The starting design is a helical minibinder of 90 residues, set against a putative pre-16S rRNA nuclease from Bacillota.

Target: MRVLGIDYGDARIGIALSDPLWLTAQTYEVIERKKVDDPIARIAEIISANDVGLLVVGLPVHMNGSLGERVEQTKAFAQELERVTGLPIAWIDERLSTVSAEKLLIQSDVRRDKRKKVVDKVAAALILQTYLESKGRTQHDG

Starting design: GDDDDDDEDERAEFIFLMYQVARLLRRFRRGGIHAFARSMSRTEREELREILTDFYNQLVRNSDIRLNASERRELRILAEAIQRLLKELQ

Predicted complex (target, then binder):
């Protein structure tokens, strides 16, 4: 059973997939919403093809902890996805994972415009990796 | 895209890959890979071996990525650590 990570956005939806051991997260697909009429149907196809049993969705809270319109849009999307797929939703606060990736790229002298592109590409994997580390088999096995 | 943009995109993605491998390897330090794998089925141990092999191959296949001296040292450390883990799984 694999876990699927989701980074919701107005233009694009990032998808990441775990291995069956819940060790790593890798970017799987970026759904371009202008090219895909039904993003939820596409995600359901990915779920079926990859034996997914849990969905992890990033919660885009503002840096000060406030909730914005983006959060409400993300919740509405996740609720519809849960309804269609029957799979449970786990939430991950995006603030910490995005900051960590940005900091790494700054330390490696990556330009600001390139940092944004890379972070956008890997955001779903960051969200999913954070979840896997909080719930991983190694934590339970001690 | 342009060669310069593509090279910088690939470099940034490779640095992120090294970060992910480092996060993975930290999960094995506290008990070693034998302790981690002892409770695994045969199928799960094979999956673990495949995960480690795939990361190793990703790290070594991209030898033309431009890295500074510190990044090259980290790359060697990560690749060697994976090789050690794979030997311990044999």
């Amino acid at each position: 059973m694999r876990v699927l990570g989701i980074d919701y956005g107005d233009a694009r939806i990032g998808i990441a997939l775990s291995d069956p051991l819940w060790l790593t997260a890798q970017t799987y697909e970026v759904i371009e919403r202008k090219k895909v009429d039904d993003p939820i149907a596409r995600i359901a196809e990915i779920i079926s093809a990859n034996d997914v049993g849990l969905l992890v969705v990033g919660l885009p809270v503002h840096m000060n902890g406030s909730l914005g319109e983006r959060v409400e849009q993300t919740k509405a999307f996740a609720q519809e996805l849960e309804r269609v797929t029957g799979l449970p939703i786990a939430w991950i606060d995006e603030r910490l994972s995005t900051v960590s990736a940005e900091k790494l790229l700054i330390q490696s002298d990556v330009r600001r415009d390139k940092r944004k592109k890379v972070v956008d590409k890997v955001a779903a994997a960051l969200i999913l990796q954070t979840y896997l580390e909080s719930k991983g088999r190694t934590q339970h096995d001690g | 895209g342009d060669d310069d943009d593509d090279d910088e995109d690939e470099r940034a993605e490779f640095i992120f890959l090294m970060y992910q491998v480092a996060r993975l390897l930290r999960r094995f330090r506290r008990g070693g890979i034998h302790a981690f794998a002892r409770s695994m089925s045969r199928t799960e141990r094979e999956e673990l071996r495949e995960i480690l092999t795939d990361f190793y191959n990703q790290l070594v296949r991209n030898s033309d990525i431009r890295l500074n001296a510190s990044e090259r040292r980290e790359l060697r450390i990560l690749a060697e650590a994976i090789q050690r883990l794979l030997k311990e799984l044999q």

The binder's first helix lies along the target's helices, with I15, F16 and Y19 against nonpolar side chains and acidic residues facing target K114 and K121. Its third helix covers the target loop around L21. Every structure and outcome here comes from computation, not measurement. Target residues are called so; all others are the binder's.

## Trial 1

Y19 rests on target L104, and Q20 hydrogen-bonds to the backbone of target A25. What do Y19->R and Q20->E do to the strength of the complex?

Result: They are predicted to weaken it greatly. No reliable pose emerges. Losing the ring beside a leucine may matter, but the mutations cannot be separated.

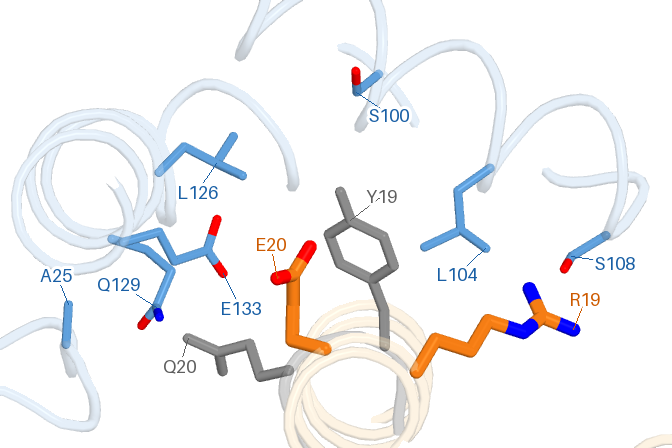
Y19->R and Q20->E overlaid on the earlier pose near target A25 and L104, with old side chains gray, new ones orange and target residues blue. These views use one predicted model apiece and draw its polar contacts as dashes; the discussion ignores those that don't recur across predictions.

## Trial 2

L24 touches target L23 and T24, while E44 touches target L21 and pairs with target R137. With L24->Y and E44->R, how does binding compare with the incumbent, the best design so far?

Result: Predicted binding is tighter, and both mutations are kept. Y24 adds a contact with target Q129 and a hydrogen bond to the backbone of target A25. R44 still touches target L21, so the lost salt bridge seems dispensable.

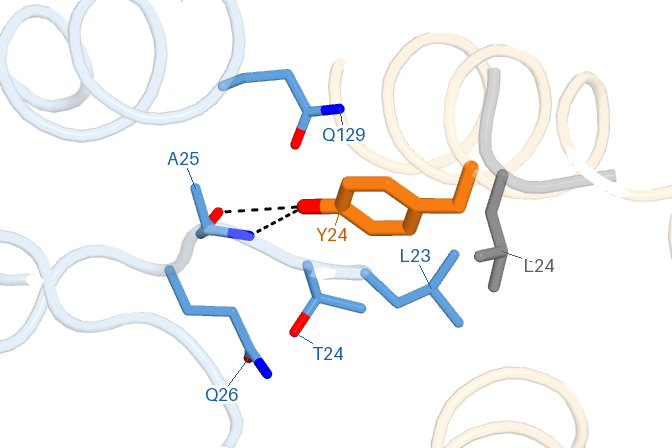
L24->Y beside target L23, T24, A25 and Q129.

## Trial 3

D5 forms salt bridges with target R111 and K114. R27 lies against target L23 and bonds to the backbone of target W22. Could D5->E and R27->K cost the binder some grip?

Result: Yes, the modelled grip loosens. E5 pairs with target K114 and K117, while K27 loses the backbone bond and only grazes target L23. In this pose, lysine may not replace arginine's broader hydrogen bonding.

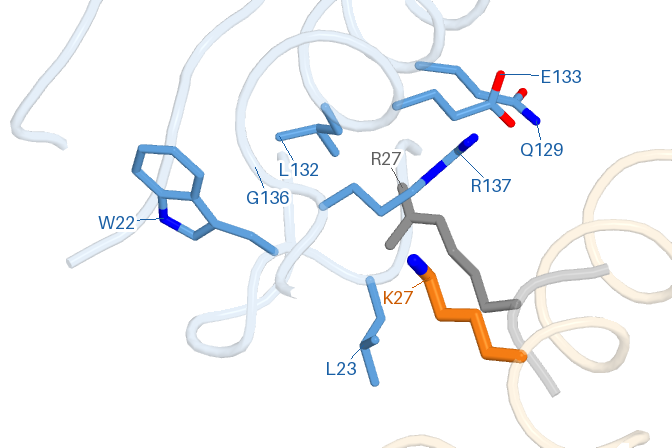
R27->K near target W22, L23 and E133.

## Trial 4

R44 touches target L21, and E47 brushes target P20 and L21. What do R44->Q and E47->Q do to the complex?

Result: They strengthen it in the prediction and join the incumbent. Both glutamines lie against target L21. Neutral side chains plausibly suit this nonpolar spot better than charged ones.

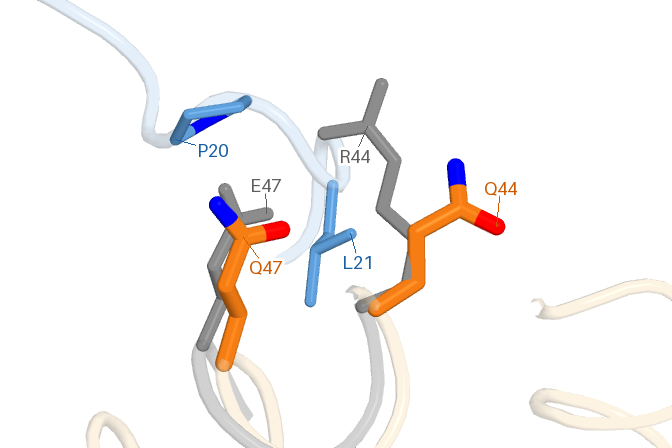
R44->Q and E47->Q beside target P20 and L21.

## Trial 5

D5 pairs with target R111, and Q20 bonds to the backbone of target A25. How does a variant with D5->E and Q20->E compare?

Result: Its expected binding is far weaker, with no dependable pose. Each mutation has appeared in an earlier loss, but never alone, so the cause stays open.

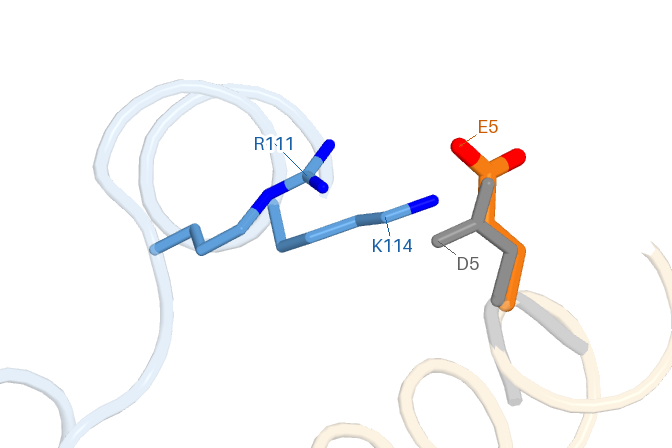
D5->E overlaid on the earlier pose near target R111 and K114.

## Trial 6

I15 sits against target L104, L105 and S108. Y24 contacts target T24, Q129 and the A25 backbone. Could I15->T and Y24->M loosen the grip?

Result: Yes, severely, by prediction. T15 makes only glancing contact, and M24 touches target L23 and T24 without tyrosine's hydrogen bond. Small, polar threonine is probably a poor cover for the target's leucines.

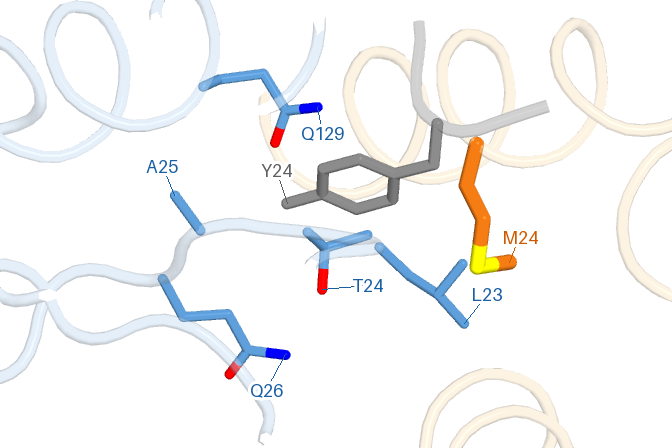
Y24->M beside target L23, T24, A25 and Q129.

## Trial 7

F16 nestles among target A101, V118, V122 and L126, and F55 touches target T24 and Q26. What do F16->E and F55->Y do to binding?

Result: Computed binding becomes much weaker. Y55 gains hydrogen bonds to target T24 and Q26, but E16 loses target V122 and L126. Putting a charge in that nonpolar patch likely costs more than the bonds repay.

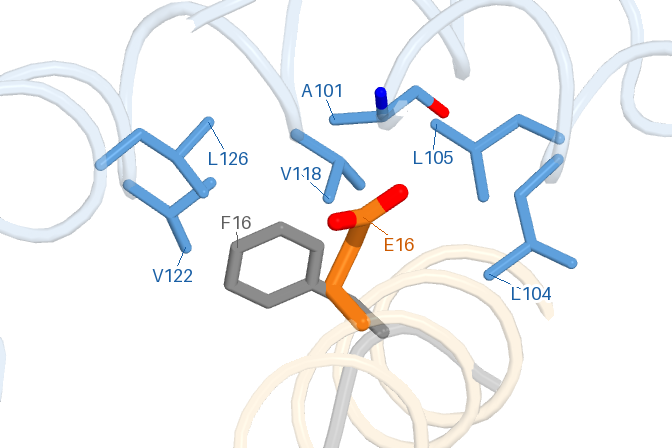
F16->E among target A101, V118, V122 and L126.

## Trial 8

Neither I33 nor R49 has a lasting contact with the target. How does the I33->V, R49->K variant compare with the incumbent?

Result: It is predicted to bind about as well, and the incumbent stays. Neither new residue engages the target, which probably explains the tolerance.

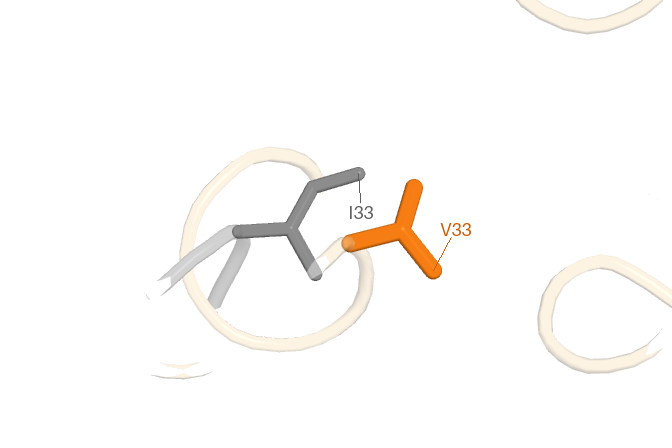
I33->V, with no target residue near enough to draw.

## Trial 9

R30 skims target H140, and L48 rests on target L21. Could R30->K and L48->I cost some grip?

Result: Yes, the predicted grip loosens sharply. K30 has no stable contact, I48 touches target L21 and L23, and Y24 loses its backbone bond. Isoleucine's branching near the backbone might disturb the fit, but these contacts hardly explain so large a loss.

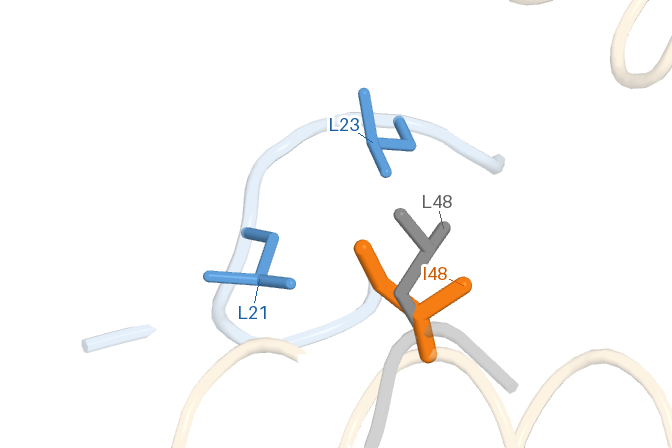
L48->I beside target L21 and L23.

## Trial 10

Y19 covers target S100, A101 and L104, while R27 holds target L23 and the W22 backbone. What do Y19->R and R27->K do to the complex?

Result: They weaken it in the model. R19 finds no steady partner, K27 scarcely reaches target L23, and I15 loses target L104. Arginine seems a poor substitute for a ring on this largely nonpolar surface.

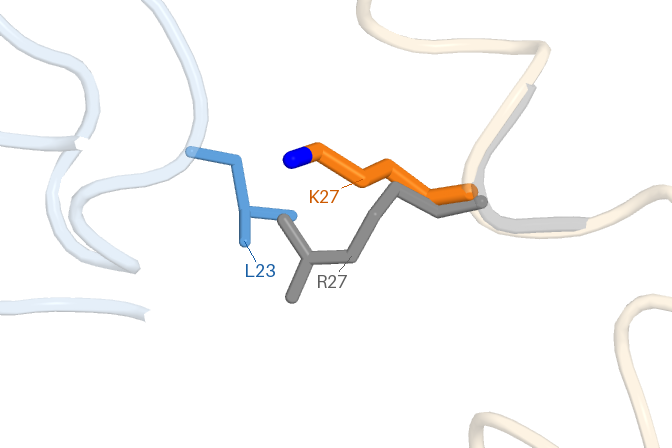
R27->K near target L23, with the old binder laid onto the new pose.

## Trial 11

A12 touches target V110, and I51 lies against target D19 and L21. How does binding compare after A12->S and I51->V?

Result: It is expected to be far weaker, and no convincing pose is found. Serine brings a hydroxyl toward a nonpolar neighbor, and valine shortens the reach to the loop. Either could be responsible.

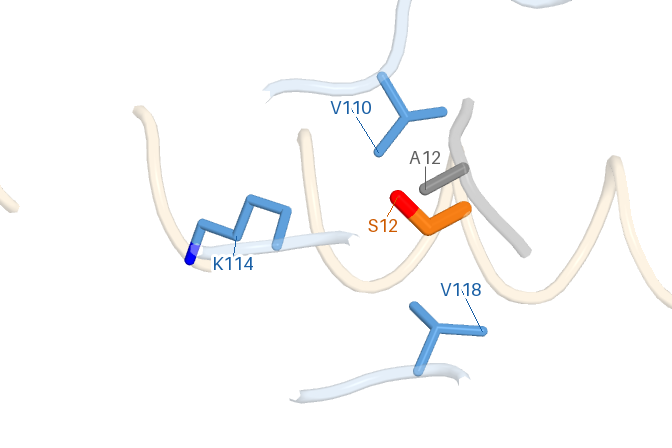
A12->S near target V110, K114 and V118.

## Trial 12

Y24 contacts target T24, Q129 and the A25 backbone, and Q44 touches target L21. Could Y24->W and Q44->V loosen the grip?

Result: Yes, the computed loss is large. V44 keeps its contact, while W24 bonds to the backbone of target L23 instead. F16 loses target A101 and V118, hinting that the bulky indole shifts the first helix.

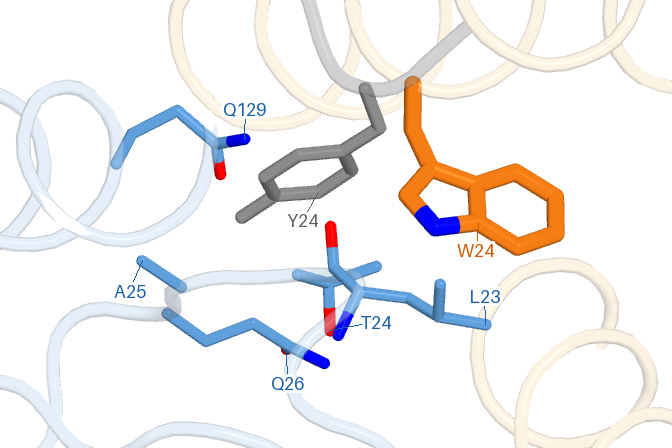
Y24->W beside target L23, T24, A25 and Q129.

## Trial 13

E13 forms a salt bridge with target K121, and F36 lightly touches target L21 and L23. What do E13->D and F36->L do to binding?

Result: They weaken predicted binding. D13 keeps the bridge, but L36 lacks a steady contact, and R27 and M40 lose their hold on the target loop. The phenyl ring may help organize that edge.

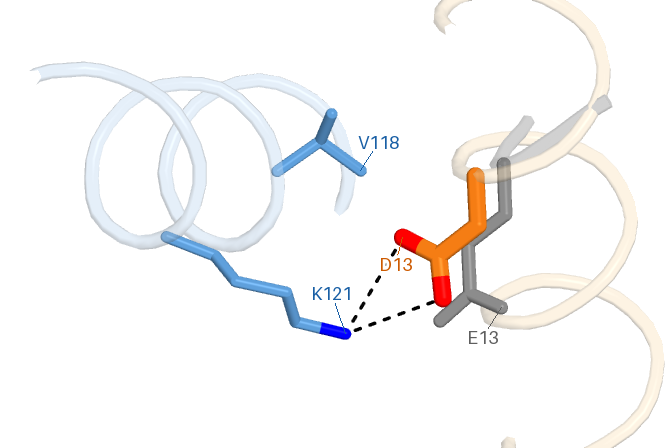
E13->D near target V118 and K121.

## Trial 14

Y19 covers target S100, A101 and L104, and Q47 rests on target L21. How does the Y19->V, Q47->N variant compare?

Result: It binds far more weakly in the prediction, with no trustworthy pose. Both side chains are shorter and may fall short of their partners. Three losses now involve replacing Y19, though always alongside another mutation.

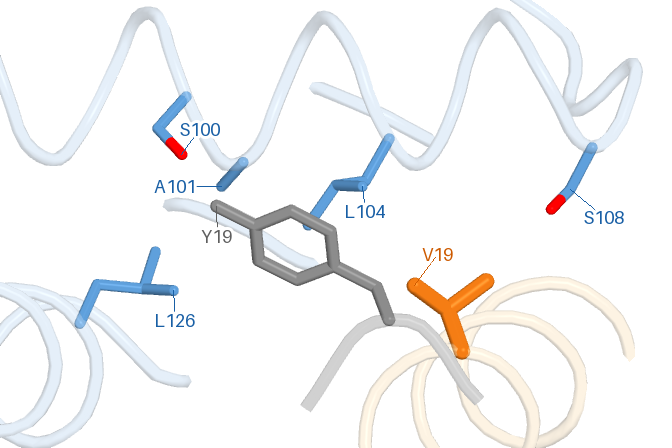
Y19->V near target S100, A101 and L104.

## Trial 15

Q20 and Y24 both bond to the backbone of target A25, and Y24 also touches target T24 and Q129. R27 holds target W22 and L23, and I51 meets target D19 and L21. Could Q20->E, Y24->L, R27->K and I51->L cost some grip?

Result: No, the modelled grip tightens, and all four are kept. The pose shifts. E20 retains the backbone bond and adds a bond to target Q129, while K27 pairs with target E133. L24, K27 and L51 all touch target L23, and F16 gains target L104 and A125.

E20 and K27 previously appeared only in losing variants, so their value may depend on their neighbors. Perhaps the smaller L24 leaves E20 room to reach target Q129, though no mutation can be credited alone.

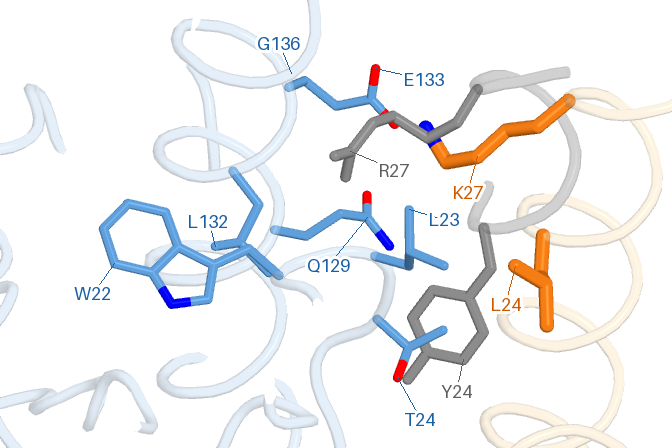
Y24->L and R27->K near target L23, T24, Q129 and E133.

## Trial 16

E8 grazes target V110 and R111, and Q58 hydrogen-bonds to target Q26. What do E8->R and Q58->H do to the complex?

Result: Nothing notable is predicted, and the incumbent stays. R8 sits near the like charge of target R111, and H58 loses the bond. Both positions are probably peripheral enough to tolerate this.

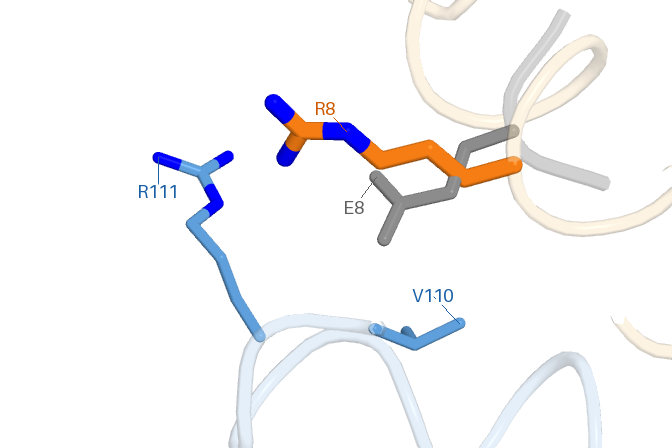
E8->R near target V110 and R111.

## What the target wants

The best design comes from trial 15 and is predicted to bind far better than the start, in a confidently modelled pose. It carries Q20->E, R27->K, E44->Q, E47->Q and I51->L, with leucine restored at 24.

Final design: GDDDDDDEDERAEFIFLMYEVARLLRKFRRGGIHAFARSMSRTQREQLRELLTDFYNQLVRNSDIRLNASERRELRILAEAIQRLLKELQ

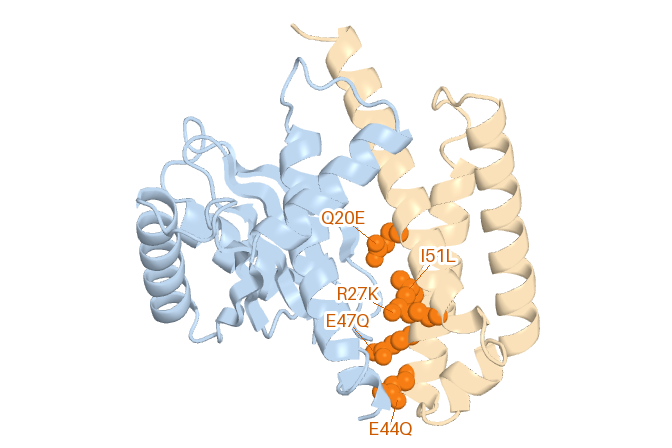
The final complex, with the target pale blue, the binder pale orange and side chains that differ from the start as orange spheres.

The predictions favor a nonpolar face on the first helix: small A12 against target V110 and V118, bulky I15 near target S108, and aromatic F16 and Y19 over the patch formed by target L104, V122 and L126. Around target L21 and L23, they favor leucines at 24, 48 and 51, phenylalanine at 36 and neutral glutamines at 44 and 47.

Polar partners complete the modelled interface. E13 pairs with target K121, E20 bonds to target A25 and Q129, and R23 and K27 meet target E133. E20 and K27 are favored only in combination with L24 and L51.

Since no mutation was tried alone, the warnings are inferences. The predictions argue against charged or small polar residues at 12, 15, 16 and 19, shorter side chains at 19, 47 and 51, and tryptophan or methionine at 24. Positions 8, 33, 49 and 58 appear to allow more freedom.